# Refining a minibinder against a bacterial GTP-binding protein

The target is a GTP-binding protein from Pseudomonadota, possibly one domain of a longer chain. Its binding site spans strands, loops and helices, with an aromatic, hydrophobic centre bordered by lysines and arginines.

Target sequence: MIVNKKVCIIGGFAVGKTSLVRRYVLSEFSPVYKATLGVNIYKYSDKITIQGKDEITVNQVIWDIEGSTTRHELLKNYIRGSAGALVVGDVSREDSIDDMIVHAELFNSICHARPMVFAFNKIDLLTAPFTYDDSLYQRFGGLALQTSAATGQAVPELFRALAMRIIELGA

The starting binder has 63 residues and lays two helices across this site: SSKVYEPFLAIVKGIEKLRTDKKLGLTKKQQKDLEKLFLKTVKFFTPLLEKFNEEEDEEIRRR

Predicted structure:
Amino acid sequence: MIVNKKVCIIGGFAVGKTSLVRRYVLSEFSPVYKATLGVNIYKYSDKITIQGKDEITVNQVIWDIEGSTTRHELLKNYIRGSAGALVVGDVSREDSIDDMIVHAELFNSICHARPMVFAFNKIDLLTAPFTYDDSLYQRFGGLALQTSAATGQAVPELFRALAMRIIELGA
Amino acid sequence: SSKVYEPFLAIVKGIEKLRTDKKLGLTKKQQKDLEKLFLKTVKFFTPLLEKFNEEEDEEIRRR
């Protein structure tokens, strides 16, 4: 079975959203579609299995949204209709972590009851364990991963976790 | 689902090709009209994408 799912990637400035997408697609393809209005669109197929069902091919149509804070109406138009979102923050910048909650609230207001997965990105820059208040993310589904686009840590897991949540919600 | 996503992506790609083709010599007004066309394309396809997403979800539930 083949399904097509719109996913968006949101987060503050320079948190590594595009780097995560390119690492996941292995830079094998350039952005399939680059709109002049601050979004790049990628298509990537991955295979997932949910408990008690056959393998599903998920065609992810990935909306990598640029510079989100200066074009709020464009941001809303690009988010609308998403089956789920990745919310990205940079562990080396506390302001970007705070921004994750703001972006999650915006996504939830537009795409009610759609799943989100959080990425604490650039974990390779830390020398000590990254810690955060888990309770802040529970109202959004509570799934967060520590990732690095630079090393590849948890990058396939991030995108597959979102795809799994999207398919499980539909089931 | 490919019946909706493939035409959507083809239209968006065509708009981007026109926008970036320096040989066409498009005016600033024509460039602005292409931006409006992109946004209208997104708005037109969004409810269709949602509808087919719901139909795919129902098929998944049937197993």

All structures and binding outcomes here are computer predictions, not measurements. Each candidate adds substitutions to the baseline, the best design so far.

## R19K, T46N and L49F

Let's talk about R19K, T46N and L49F: together they help predicted binding and become the baseline. Where the binder's Leu49 has no steady contact, the larger Phe49 reaches target Lys6 and Gly81. Binder Asn46 keeps threonine's contact with target Arg80 and adds a hydrogen bond to the target's Asn77 backbone. Binder Lys19 only grazes target Thr36, where arginine packs, so the gain probably comes from the other two, though neither is tested alone.

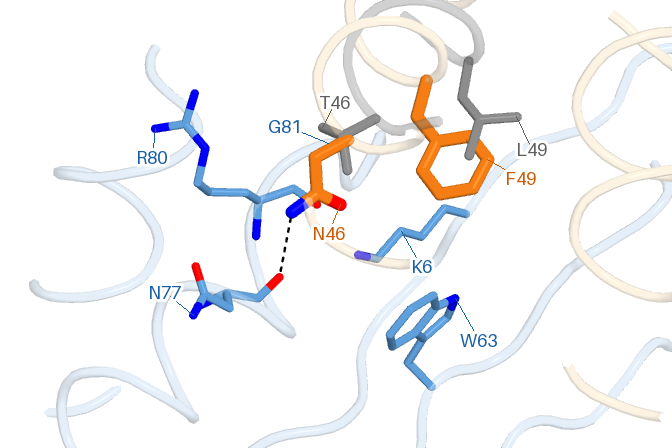
T46N and L49F near target Lys6, Asn77, Arg80 and Gly81, with old side chains gray, new ones orange and target residues blue. Here and below, any dashes link polar atoms that lie close in one sampled model; the discussion ignores those that don't recur across predictions.

## L39H

L39H makes predicted binding no different, so the baseline stays. Histidine keeps leucine's contact with target Tyr78, hydrogen-bonds to it and reaches target Leu74. However, binder Phe38 loses its own contact with that tyrosine, which may offset the additions.

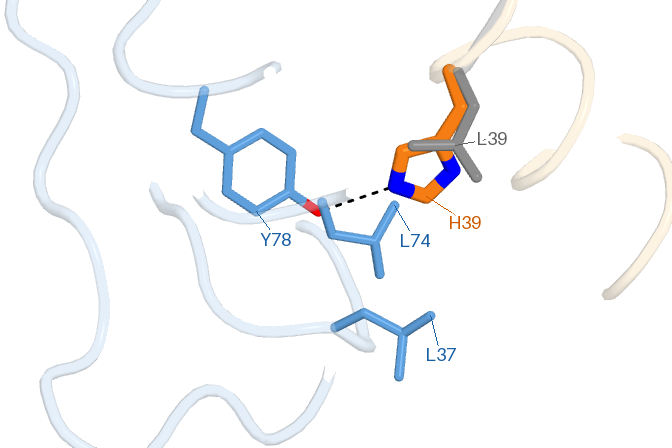
L39H beside target Leu37, Leu74 and Tyr78.

## F8Q

On the matter of F8Q, modelled binding is essentially unaffected, and the binder keeps Phe8. The ring rests against target Ile41 and Trp63, while glutamine touches only the tryptophan. An aromatic side chain appears optional here.

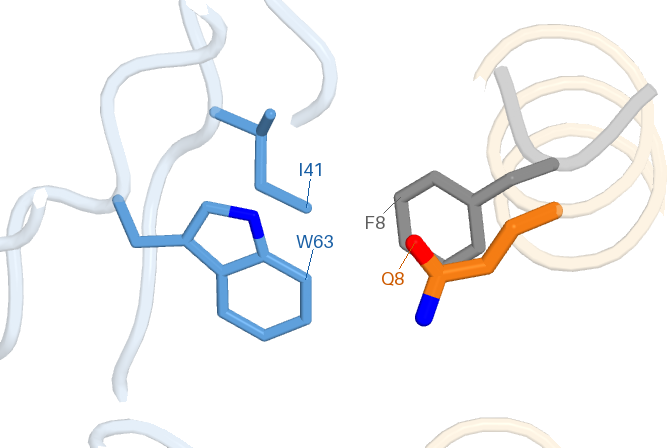
F8Q with target Ile41 and Trp63.

## L9I

Variant L9I shows no real change in predicted affinity and is set aside. Leucine touches target Tyr33 and Val61. Isoleucine, equally hydrophobic but branched nearer the backbone, keeps only the valine contact, at little apparent cost.

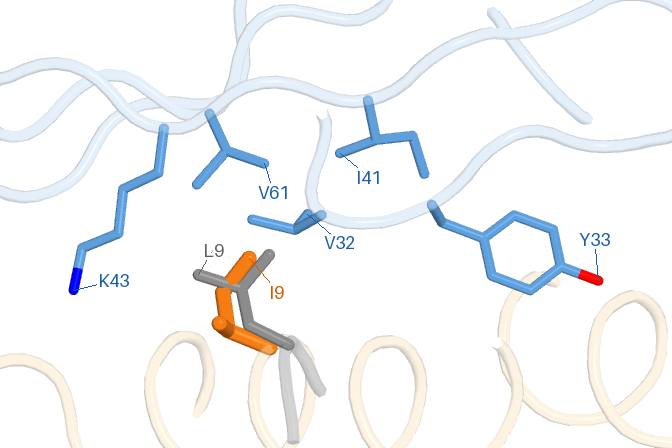
L9I among target Tyr33, Ile41, Lys43 and Val61.

## L9M and V42Y

Introducing L9M and V42Y sharply lowers predicted binding, and both are dropped. Binder Met9 trades target Val61 for Ile41. Binder Val42 sits against target Trp63, and tyrosine adds packing and backbone hydrogen bonds with target Asn77 and Tyr78. Yet binder Leu39 loses target Tyr78, and binder Phe49 loses target Lys6. The bulky ring may be disturbing its neighbours, although methionine could share the blame.

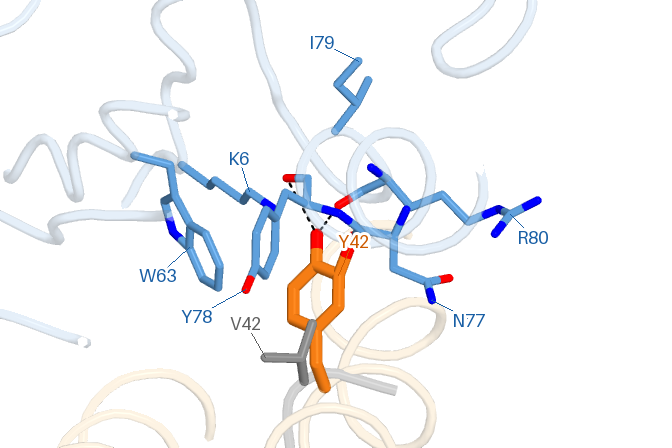
V42Y near target Trp63, Asn77 and Tyr78.

## S2N and N53M

The predicted affinity of the S2N and N53M variant comes out even with the baseline, which stands. Binder Asn2 hydrogen-bonds to target Asn4, which serine only brushes. Binder Met53 still lies against target Ala83 and Arg114 but gives up asparagine's bond to the target's Gly81 backbone, plausibly an even trade.

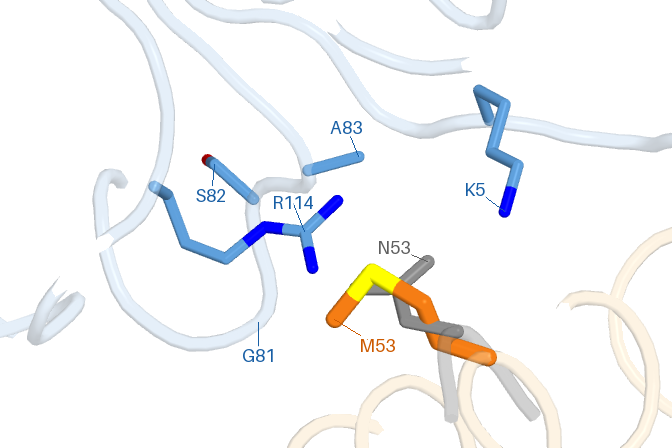
N53M beside target Gly81, Ala83 and Arg114.

## I15L and E16Q

Let's talk about I15L and E16Q: the pair helps predicted binding and joins the baseline. Binder Ile15 hardly reaches target Thr36, whereas leucine settles against target Tyr33. Binder Gln16 meets the same ring and replaces glutamate's packing against target Lys34 with a bond to its backbone. Binder Leu34 also gains contact with the tyrosine, so enclosing that ring may explain the benefit.

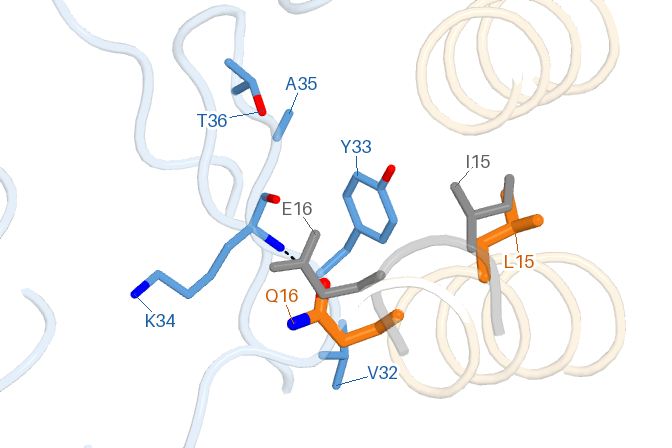
I15L and E16Q with target Tyr33, Lys34 and Thr36.

## K13E, N53K and R61M

K13E, N53K and R61M make predicted binding weaker and are discarded. Binder position 13 touches target Val32 either way. Binder Lys53 loses asparagine's bond to target Gly81 and brings positive charge close to target Lys5 and Arg114, while binder Met61 loses the backbone bond to target Gly170. Charge repulsion is a likely contributor, though it is not isolated.

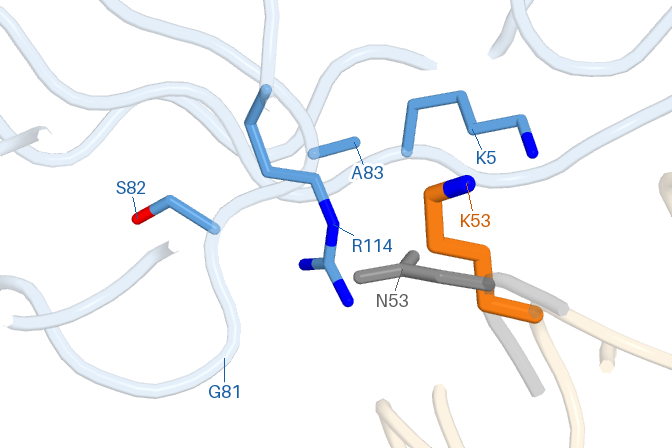
N53K near target Lys5, Gly81 and Arg114.

## Y5Q, V42S and I60Y

With Y5Q, V42S and I60Y, computed binding is about unchanged, and the baseline holds. Binder Gln5 keeps target Asn4 but sheds tyrosine's contacts with target Lys5, Lys6 and Val61. The binder's small Ser42 still touches target Trp63 and adds a bond to Asn77. Binder Tyr60 leaves target Val3 but reaches Ile50 and Ile56. These gains and losses may cancel.

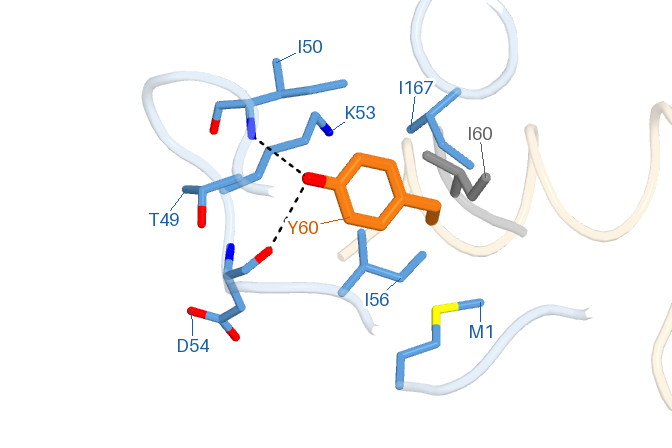
I60Y among target Met1, Ile50, Lys53, Ile56 and Ile167.

## K13E, Q16E and N46A

The K13E, Q16E and N46A variant shows no clear change in predicted affinity and is not kept. Binder Glu13 gains a salt bridge to target Lys43, and binder Glu16 preserves glutamine's contacts. Binder Ala46 cannot make asparagine's hydrogen bonds to target Lys6 and Asn77, a loss the salt bridge may balance.

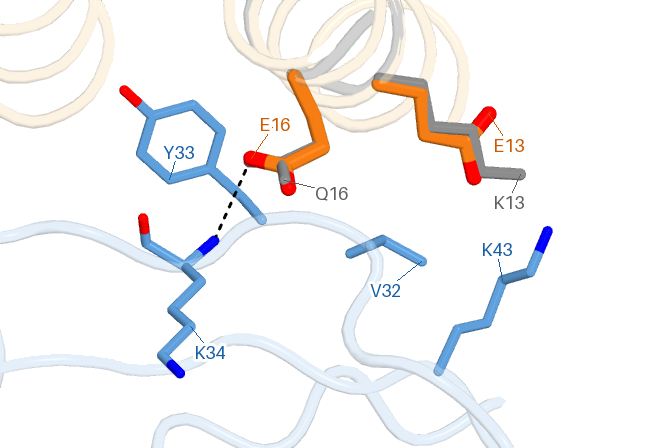
Q16E and K13E with target Val32, Tyr33, Lys34 and Lys43.

## F52N

Introducing F52N raises predicted binding, giving a new baseline. Binder Phe52 has no lasting target contact, but asparagine's amide hydrogen-bonds to the backbone of target Asn4. Binder Glu56 also gains packing against target Asn4 and Lys5. Although a few contacts elsewhere disappear, a small polar partner seems to suit this strand better than an unengaged ring.

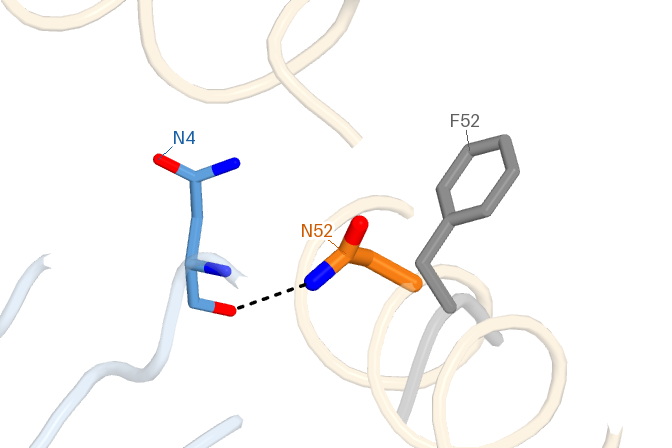
F52N beside target Asn4.

## Y5V, Q16V and E35Q

The predicted affinity of the Y5V, Q16V and E35Q variant comes out behind the baseline, so none is retained. Valine side chains cannot hydrogen-bond, and binder positions 5 and 16 lose their bonds to the backbones of target Lys6 and Lys34. Binder Gln35 touches only target Leu37, giving up glutamate's bonds to target Tyr33 and Thr36. The combined loss of polar anchors probably explains the drop.

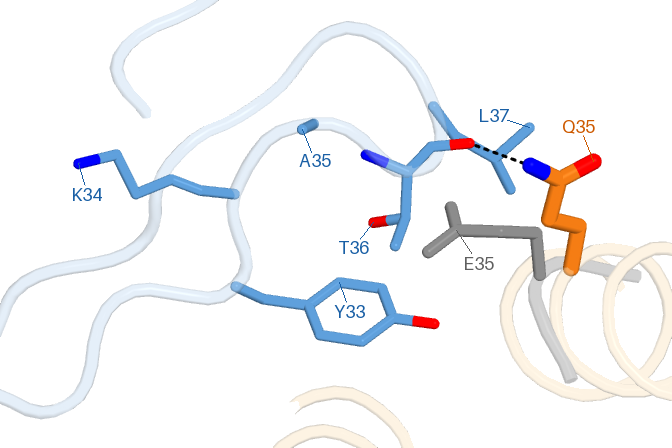
E35Q near target Tyr33, Thr36 and Leu37.

## K43M and E59Q

Let's talk about K43M and E59Q: they don't appreciably change predicted binding, and the baseline remains. Binder Met43 loosens lysine's contact with target Asn77, while binder Gln59 touches target Met1 as glutamate does. Neither charge appears essential.

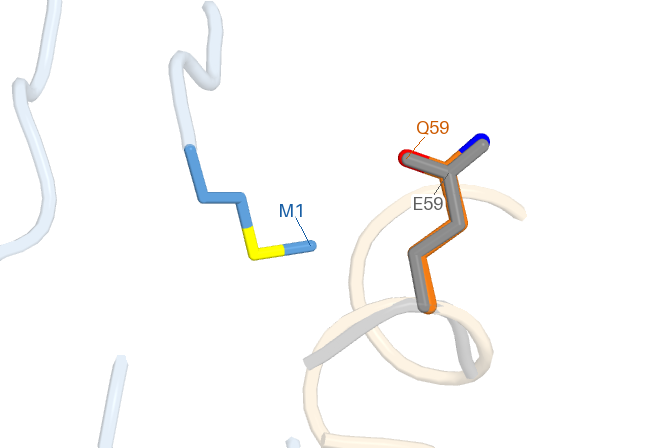
E59Q beside target Met1.

## L9F, K19V and E56H

L9F, K19V and E56H make modelled binding weaker and are left behind. Binder Phe9 keeps leucine's partners, but binder Val19 loses lysine's hydrogen bonds to target Lys34 and Thr36. Binder His56 forfeits glutamate's salt bridge to target Lys5 and its bond to the target's Asn4 backbone. Either set of polar losses could be responsible.

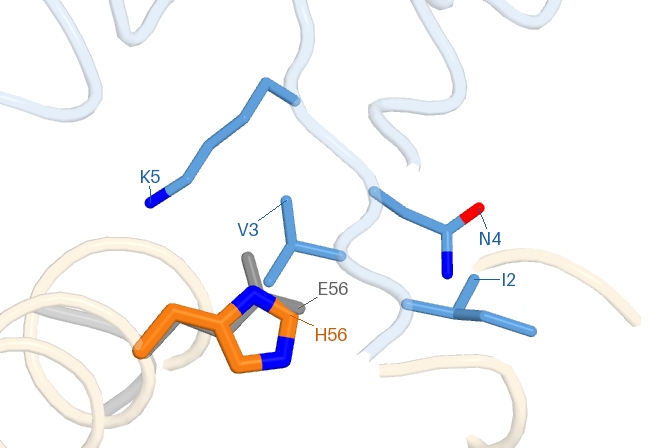
E56H with target Val3, Asn4 and Lys5.

## E50R

On the matter of E50R, predicted binding is essentially unaffected, so glutamate stays. It only skims target Arg80 and Gly81, and arginine only skims the glycine. The position is probably too peripheral for charge reversal to matter.

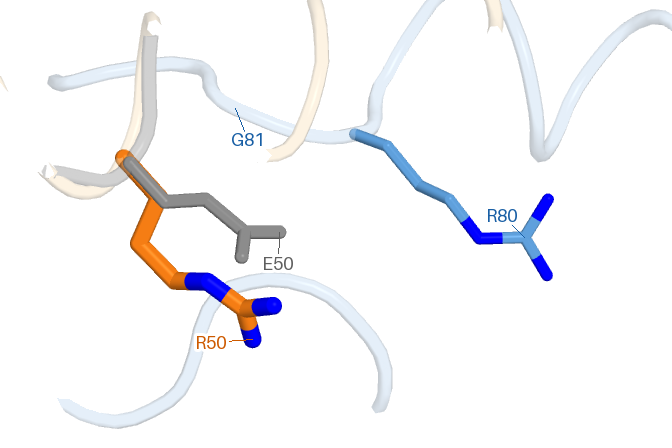
E50R near target Arg80 and Gly81.

## S1Y, V42Y and R61S

The S1Y, V42Y and R61S variant shows a large loss in predicted affinity and is rejected. Binder position 1 remains marginal, and binder Ser61 swaps packing against target Gly170 and Ala171 for a backbone bond. Binder Tyr42 leaves target Trp63 for Tyr78, which loses contact with binder Phe38. Both candidates carrying V42Y so far fall steeply, suggesting crowding, though neither tests it alone.

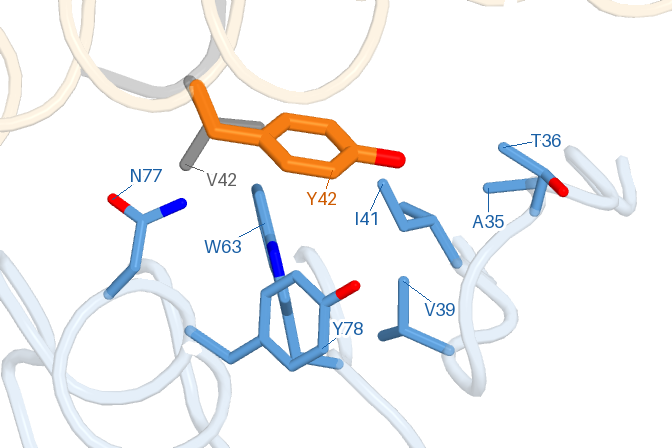
V42Y among target Val39, Ile41, Trp63 and Tyr78.

## L9F, K19R and N46S

Introducing L9F, K19R and N46S leaves predicted binding intact and the baseline in place. Binder Phe9 adds target Val32, while binder Ser46 loses the bond to target Asn77. Binder Arg19, like lysine, bonds to the target's Lys34 backbone. L9F is tolerated here, which points toward K19V or E56H in the earlier loss.

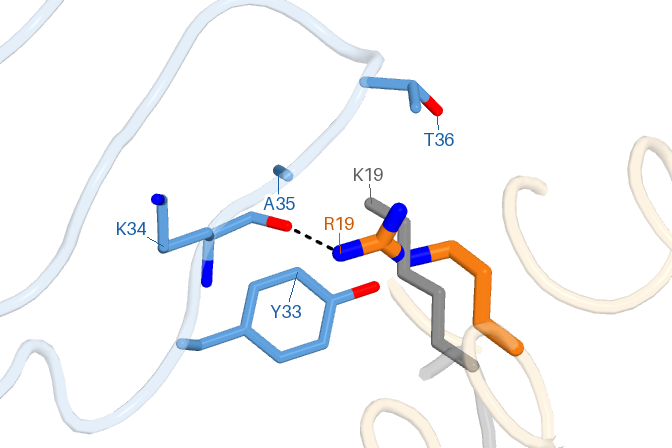
K19R beside target Tyr33, Lys34 and Thr36.

## The resulting design

The best design carries I15L, E16Q, R19K, T46N, L49F and F52N, and is predicted to bind far better than the start.

Final sequence: SSKVYEPFLAIVKGLQKLKTDKKLGLTKKQQKDLEKLFLKTVKFFNPLFEKNNEEEDEEIRRR

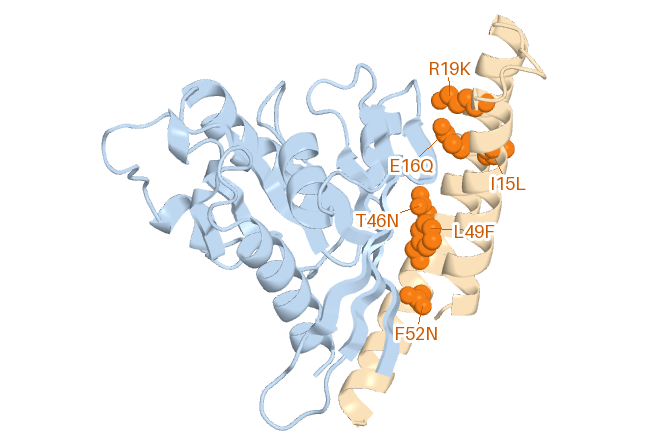
The final complex, with the target pale blue, the binder pale orange and substituted side chains as orange spheres.

## What this target wants

The predictions favor hydrophobic cover for the target's aromatic residues. Binder Leu15, Leu34 and Phe38 gather around target Tyr33, while binder Phe8, Val42 and Phe49 meet target Trp63. Binder position 42 seems best kept small, whereas 8, 9 and 39 tolerate some variety.

Around this centre, they favor polar side chains that reach the target's backbone, as binder Gln16, Lys19, Glu35, Asn46 and Asn52 do. Only the benefit of Asn52 is shown in isolation. Acidic binder residues Glu56 and Asp57 complement the positive patch at target Lys5 and Arg114.

On the evidence of combined substitutions, the predictions disfavor tyrosine at binder position 42, positive charge at 53, and removing several polar anchors at once.